# A nanobody against UPF0201 protein ENI50_01985

The target, from Euryarchaeota: MFSMRVKTRVYPTESEEKVKRALKNIFDIEFKMENDYIIGESEKIENLDILKEKLKNQAIRDSARSIFLKNLVEKKLKFNLNKQAAFVGVVNFLEESKLGVIEVEIESDNVMKIVDLIAPSTLQNEHF

The starting nanobody: QVQLQESGGGLVQAGGSLKLSCTASGLTFSFYIMGWFRQIARKKREFVASIGVIDPKINYLDSVKGRFIISRDDAKNTLYLQMNSLKPEDTAVYYCAAGGVLKPGSGVEDYDYWGQGTQVTVSS

Folding the sequences together gives this model.
Amino acid sequence: MFSMRVKTRVYPTESEEKVKRALKNIFDIEFKMENDYIIGESEKIENLDILKEKLKNQAIRDSARSIFLKNLVEKKLKFNLNKQAAFVGVVNFLEESKLGVIEVEIESDNVMKIVDLIAPSTLQNEHF
Amino acid sequence: QVQLQESGGGLVQAGGSLKLSCTASGLTFSFYIMGWFRQIARKKREFVASIGVIDPKINYLDSVKGRFIISRDDAKNTLYLQMNSLKPEDTAVYYCAAGGVLKPGSGVEDYDYWGQGTQVTVSS
């Protein structure tokens, strides 16, 4: 149906509390420490609401949509977020960083509907 | 690729002033704690000042408080250190550094990107 997983590594010099805050700034779900990773999982689509609002408010919905469309495989959407940006409440996409990333995986029977929900095309919404 | 480049070092008389600059490429400045460190030959790099990102917390080495002023211009990806009332003991190579906000930012180990350094020499 719908599931999401959010995962990031906590490096030895990082504060676990600060890493959780970075995650909670973007995803309001429960997070647990497992080994040197913090992981959150949800089956509730409404737990994407913060991400959706930030993409809108940062005026990056079209660029996010482009990234999402390039990263769809079957029923899965995978993307990475800048961990430092998340701590300051900003959504910023990147492939990798020596400082680590936030890994996001979404699976849905209709994953394209999820993309349309969180990153609708702004060109379609202006005028007909 | 991240690059940090310092400038503004030189020779100055005791009691004088210098302003250091550090420009960055390959990173978005507003996501990082920025700092200045200094190194005297055969000693460890010493923390001088740091400036945070949100409502920025500024920290100084006690011996430079009131004499040095750290600032940042995120639109220009530039970090500054205004150094006033310079003393001979301030003579060192000064390094610009950038570190993840998820770390304390007070020690060398908290910074992941470093410039090549600029020499500051204060003559008596």

Numbering is sequential along each chain, not by an antibody scheme. All structures and binding effects here, however plausible, are computed rather than measured.

The site has three parts. Binder Phe31, in CDR1, lies across target Gln84, Ala85, Val88, Val90 and Asn92, with CDR2 also reaching Val88. Binder Val101 and Leu102, in CDR3, sit between the target helices bearing Lys18 and Phe87. Binder Asp112 and Tyr113 meet the target loop at Lys98 and Leu99.

## CDR3 at the helices and CDR1 around Val88

Round 1. Carrying p.Val101Asn, the nanobody is probably a weaker binder than the starting design. Val101 rests against target Gln84 and Phe87, and its backbone hydrogen-bonds to Lys18 and Gln84. The variant has no reliable pose, but a polar amide plausibly suits the Phe87 ring less well than valine does.

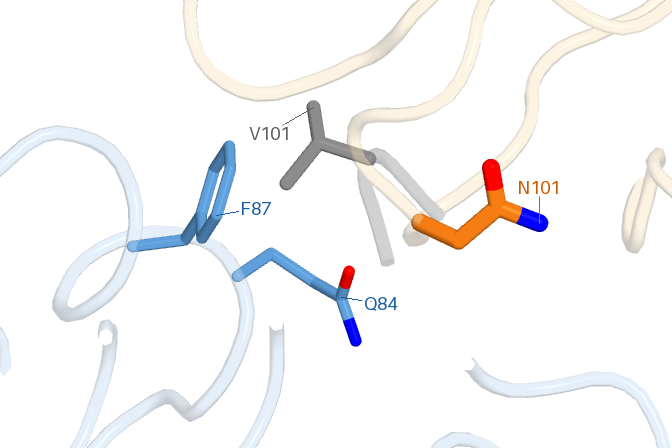
Binder p.Val101Asn overlaid on the earlier pose near Gln84 and Phe87, with the old side chain gray, the new one orange and target residues blue. These views use one predicted model apiece and draw its polar contacts as dashes; the text follows the consensus of the predictions, so the two can differ.

Round 2. Introduce p.Tyr32Phe with p.Leu102Thr and you get a large predicted decline in binding. Tyr32 touches target Gln84 and Leu99, while Leu102 lies among Glu14, Lys18, Val19, Lys83 and Phe87. The variant cannot be placed with confidence. Threonine may be too short and polar for that pocket, though the lost tyrosine hydroxyl could also matter.

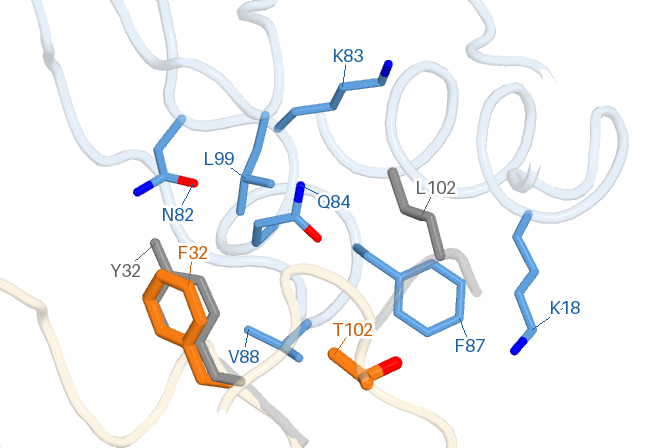
Binder p.Tyr32Phe and p.Leu102Thr overlaid on the earlier pose near target Lys18, Gln84, Phe87 and Leu99.

Round 3. Introducing p.Phe31Thr is predicted to lower binding. No dependable pose emerges, but threonine presumably cannot cover the patch from target Gln84 to Asn92 as the ring does.

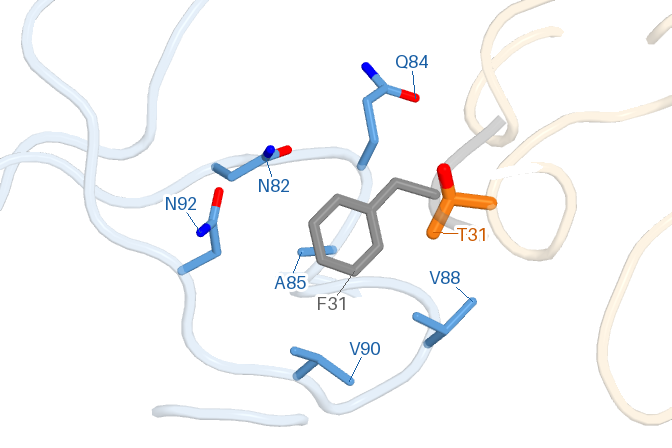
Binder p.Phe31Thr beside target Gln84, Ala85, Val88, Val90 and Asn92.

Round 4. Carrying p.Ser30Arg and p.Leu102Met, the nanobody is probably a much stronger binder, and it becomes the best design so far. Position 30 stays peripheral, grazing target Val90 instead of Val88. Met102 keeps the backbone hydrogen bond with Ser15 and trades Glu14 for Gln84. Binder Pro104 and Asp110 gain target Thr13, while Val101 loses its bond to Lys18. Flexible methionine may settle better between the helices, but neither edit is tested alone.

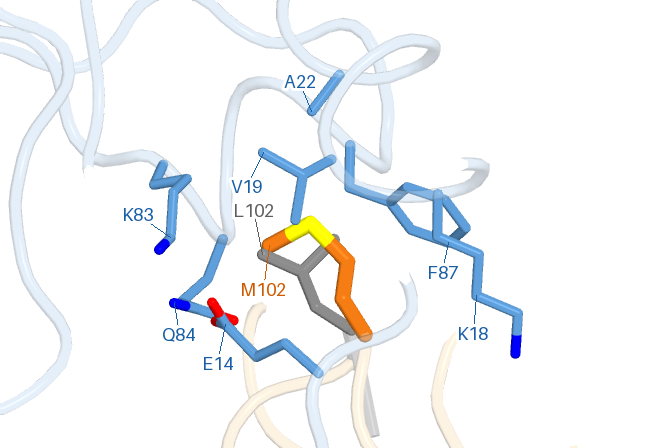
Binder p.Leu102Met among target Lys18, Val19, Lys83, Gln84 and Phe87.

Round 5. Introduce p.Phe31Leu with p.Lys103Phe and the expected result is a steep decline in binding. The edits remove the ring over target Val88 and Val90 and the lysine beside Thr13 and Glu14. With the pose uncertain, either could be responsible: leucine covers less surface, and phenylalanine offers no positive charge to Glu14.

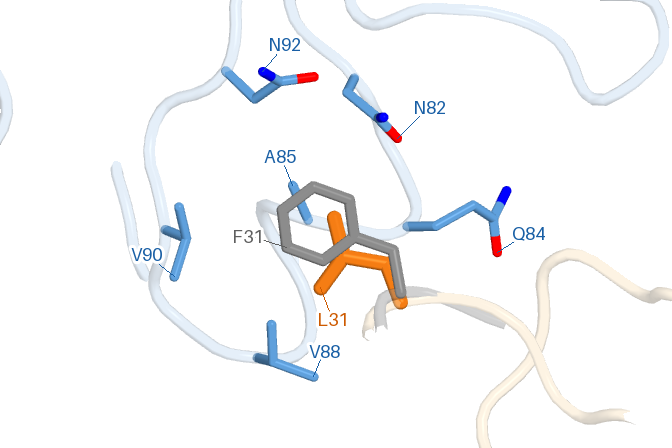
Binder p.Phe31Leu overlaid on the earlier pose near target Gln84, Val88 and Val90.

## Around the Lys98 loop and Glu14

Round 6. Introducing p.Tyr32Ser with p.Pro104Asp is predicted to lower binding sharply. Ser32 loses target Gln84 and only brushes Leu99, and Asp104 scarcely reaches Thr13, where proline sat snugly. Lost packing at either position may outweigh a new hydrogen bond from binder Tyr113 to the target's Lys98 backbone.

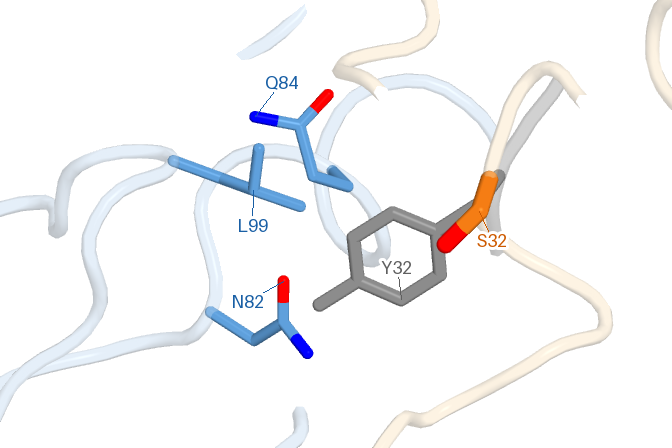
Binder p.Tyr32Ser beside target Asn82, Gln84 and Leu99.

Round 7. Carrying p.Val53Ala and p.Tyr113Phe, the nanobody probably binds no differently from the best design so far, which stays in place. Ala53 lets go of target Val88. Phe113 keeps Lys98 but loses Leu99 and the hydrogen bond to Ser97, and binder Tyr32 also leaves Leu99. These contacts appear to contribute little.

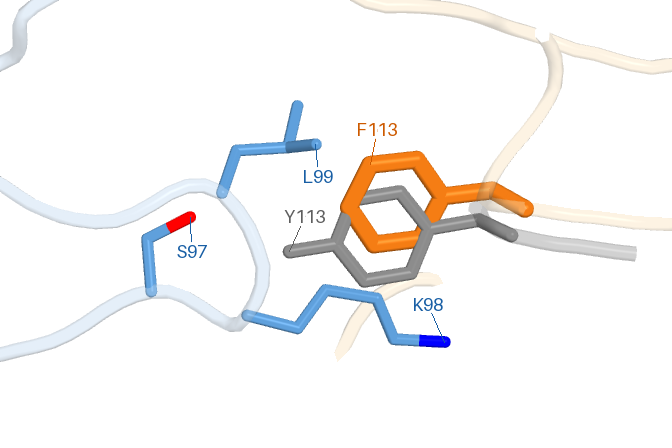
Binder p.Tyr113Phe beside target Ser97, Lys98 and Leu99.

Round 8. Introduce p.Met102Lys with p.Asp112Glu and you get a large predicted drop in binding. There is no trustworthy pose. Lysine would bring a positive charge into a pocket lined by target Val19, Phe87, Lys18 and Lys83. That seems a likelier cause than a longer acid beside Lys98, though the edits are not separated.

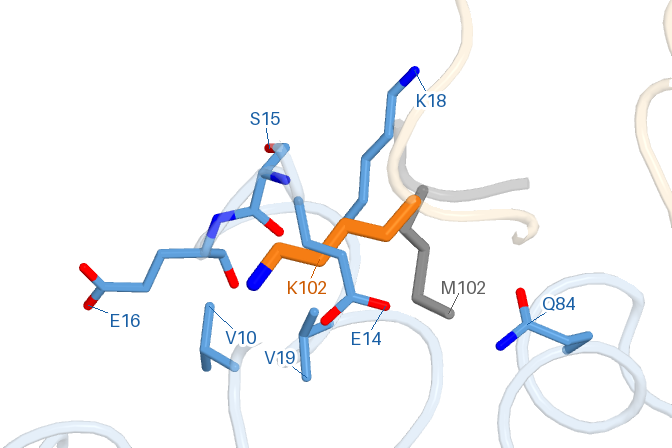
Binder p.Met102Lys overlaid on the earlier pose near target Glu14, Lys18, Val19 and Gln84.

Round 9. Introducing p.Asp112Tyr is expected to leave binding about the same, and the edit is not kept. Tyrosine still lies against target Lys98 and Leu99, but the backbone hydrogen bond to Lys98 goes, and binder Tyr113 loses Leu99. Position 112 appears not to need a negative charge, despite the nearby lysine.

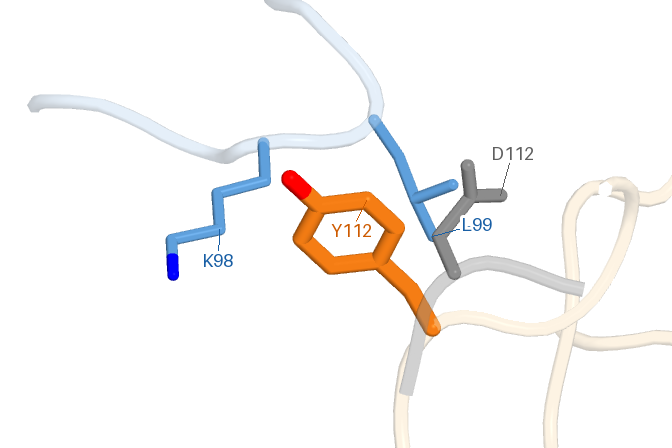
Binder p.Asp112Tyr beside target Lys98 and Leu99.

Round 10. Carrying p.Gly100Asn, the nanobody is probably no different a binder from the best design so far, so glycine stays. Where glycine only grazes target Gln84 and Leu99, asparagine hydrogen-bonds to Glu14 and Gln84. Binder Val101 regains its bond to Lys18, but Pro104 and Asp110 release Thr13. The gains and losses may cancel.

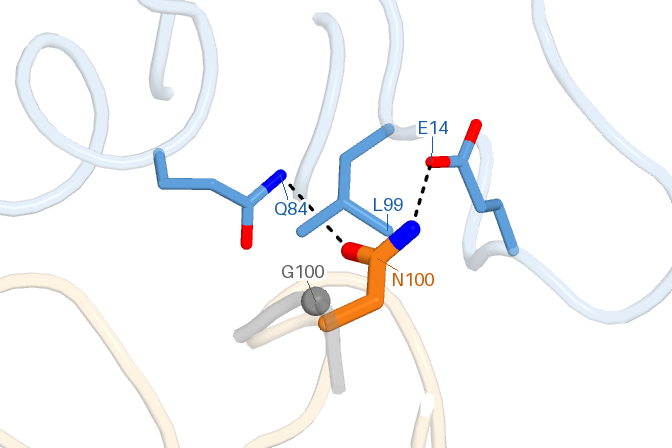
Binder p.Gly100Asn beside target Glu14, Gln84 and Leu99.

## The Val88 patch and the pocket beside Phe87

Round 11. Introduce p.Phe31Met and the prediction is a large decline in binding. The complex is too uncertain to read. Methionine is hydrophobic but flexible, which suggests that the target surface around Ala85, Val88 and Val90 prefers a flat, rigid ring.

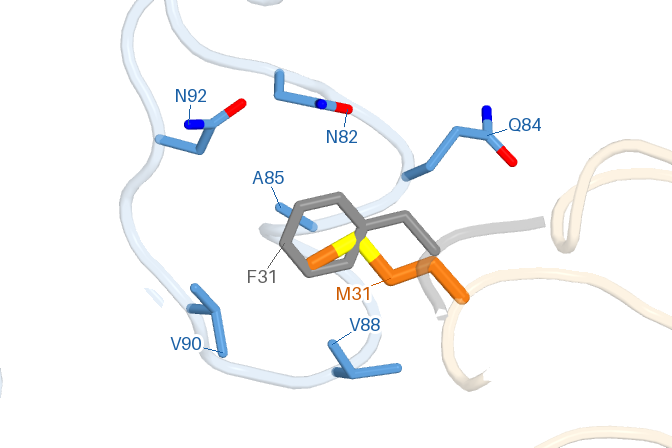
Binder p.Phe31Met beside target Gln84, Ala85, Val88, Val90 and Asn92.

Round 12. Introducing p.Met102Phe is predicted to raise binding, giving a new best design so far. The ring keeps methionine's contacts and adds target Glu14 and Ala22, probably filling the space between the helices more fully. Binder Val53 and Ile54 gain target Phe87, and Tyr32 hydrogen-bonds to Asn82, while Pro104 and Asp110 lose Thr13.

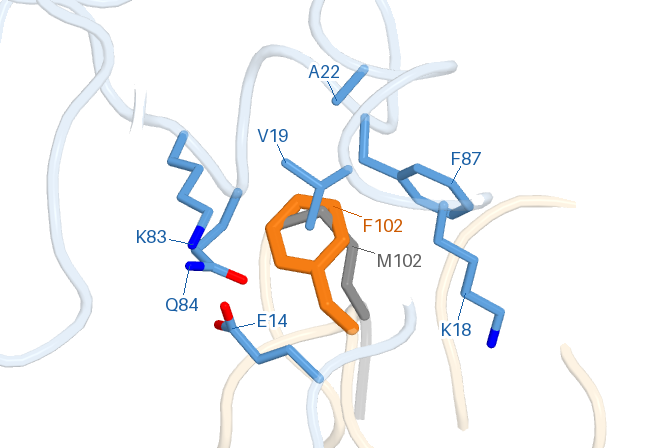
Binder p.Met102Phe among target Lys18, Val19, Ala22, Lys83 and Phe87.

Round 13. Carrying p.Phe31His and p.Ile54Val, the nanobody is probably a far weaker binder. Its pose is unresolved. Histidine offers a smaller, more polar ring to target Val88 and Val90, and valine shortens the side chain that meets Phe87 and Val88. Either could cost hydrophobic contact.

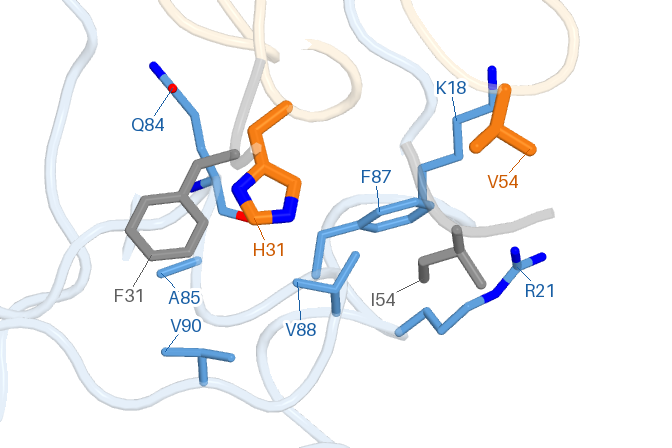
Binder p.Phe31His and p.Ile54Val beside target Ala85, Phe87, Val88 and Val90.

Round 14. Introduce p.Phe31Met with p.Tyr32Leu and you get a severe decline in modelled binding. Met31 misses target Asn92, while Leu32 loses Gln84 and the hydrogen bond to Asn82 and only skims Leu99. Binder Val53 also leaves Phe87 and Val88, and regained Thr13 contacts apparently cannot compensate. Met31 is already costly alone, so the share owed to Leu32 is unclear.

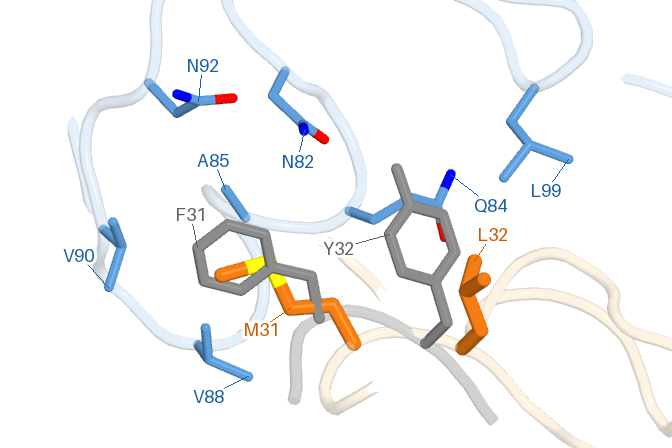
Binder p.Phe31Met and p.Tyr32Leu beside target Asn82, Gln84, Val88, Asn92 and Leu99.

## The CDR3 flanks and the aromatic contacts

Round 15. Introducing p.Gly100Ser with p.Asp112Ala is expected to raise binding, and both pass into the best design so far. Ser100 hydrogen-bonds to target Glu14. Ala112 gives up the backbone bond to Lys98 but nestles against Lys98 and Leu99, and binder Tyr113 now bonds to the Lys98 backbone. Small side chains may seat the loop better, but neither edit can take the credit, and Asn100 reaches Glu14 in round 10 with no net benefit.

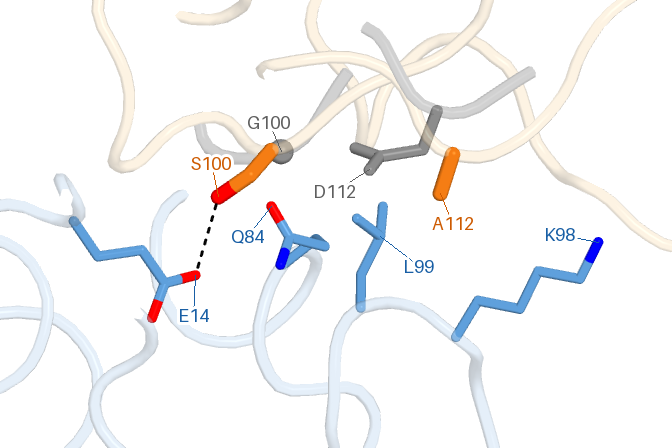
Binder p.Gly100Ser and p.Asp112Ala beside target Glu14, Gln84, Lys98 and Leu99.

Round 16. Carrying p.Arg30Lys and p.Phe31Met, the nanobody is probably a much weaker binder. Lys30 loses arginine's faint contact with the target, Met31 drops Val88 and Asn92, and binder Tyr32 loses its bond to Asn82. Given round 11, the missing ring may be explanation enough.

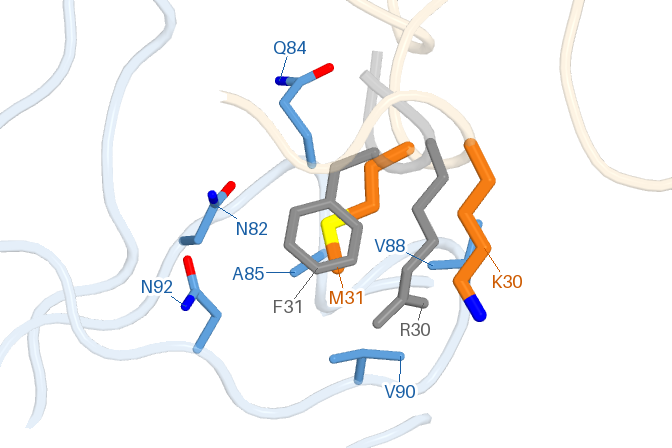
Binder p.Arg30Lys and p.Phe31Met beside target Asn82, Val88, Val90 and Asn92.

Round 17. Introduce p.Phe102Leu and predicted binding declines. Leucine keeps the backbone bond with target Ser15 but misses Ala22 and Gln84, and binder Val53 and Ile54 lose Phe87. Ser100 switches from Glu14 to Gln84. This single edit supports the idea that the pocket rewards a ring's bulk.

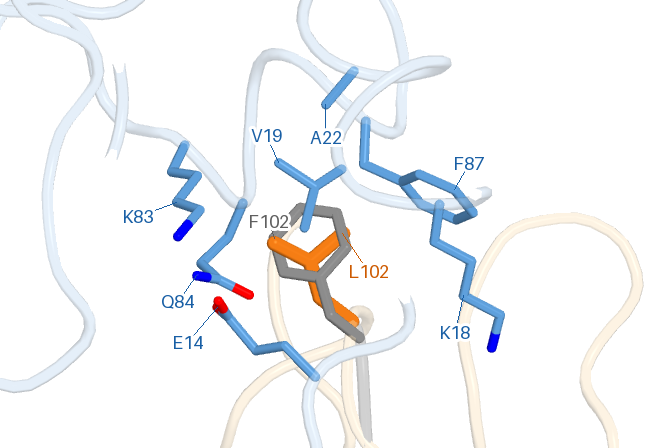
Binder p.Phe102Leu among target Lys18, Val19, Ala22, Gln84 and Phe87.

Round 18. Introducing p.Phe31Tyr with p.Val53Tyr is predicted to lower binding. Tyr31 retains all of phenylalanine's contacts, whereas Tyr53 loses target Phe87 and hardly meets Val88. Since round 7 tolerates a loss of contact at 53, awkward bulk there or the new hydroxyl at 31 may be the cause; the contacts do not settle it.

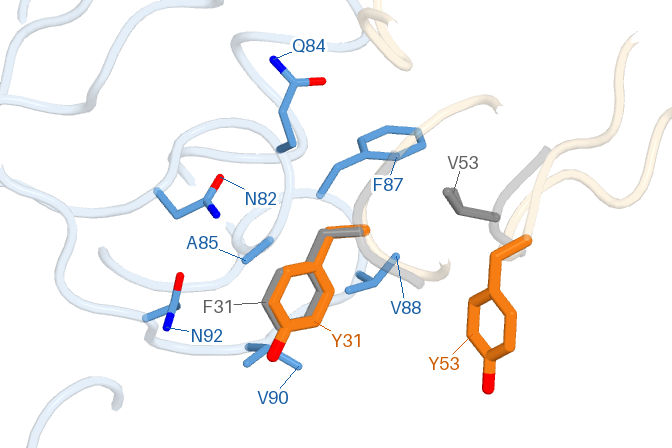
Binder p.Phe31Tyr and p.Val53Tyr beside target Gln84, Phe87, Val88 and Val90.

## The whole interface

The best design overall comes from round 15 and carries p.Ser30Arg, p.Gly100Ser, p.Leu102Phe and p.Asp112Ala. It has a confidently modelled interface and is predicted to bind far better than the start.

Its sequence: QVQLQESGGGLVQAGGSLKLSCTASGLTFRFYIMGWFRQIARKKREFVASIGVIDPKINYLDSVKGRFIISRDDAKNTLYLQMNSLKPEDTAVYYCAAGSVFKPGSGVEDYAYWGQGTQVTVSS

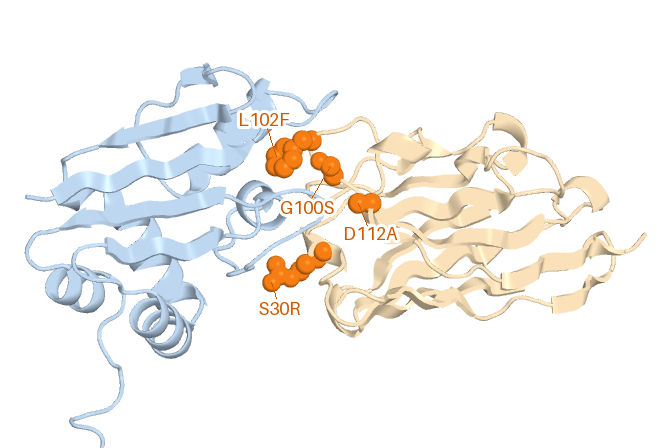
The final complex, with the target pale blue, the binder pale orange and side chains that differ from the start as orange spheres.

The predictions favor two phenylalanines as the binder's anchors. Phe31 covers the target patch around Val88 and Val90, and every variant replacing it fares worse. Phe102 fills the pocket among target Lys18, Val19, Ala22 and Phe87, outperforming methionine and leucine. Beside them, the predictions favor hydrophobic Val101 against target Phe87 and support keeping Tyr32 near Asn82 and Gln84, although Tyr32 is never changed alone.

The binder's edges look more tolerant. Small Ser100 and Ala112 are favored as a pair, position 112 needs no acid, and the Tyr113 hydroxyl seems dispensable. Arg30 arrives with a gain, but its own contribution is unknown. The predictions argue against a non-aromatic residue at 31, an amide at 101 and, from paired edits only, a short polar or charged side chain at 102.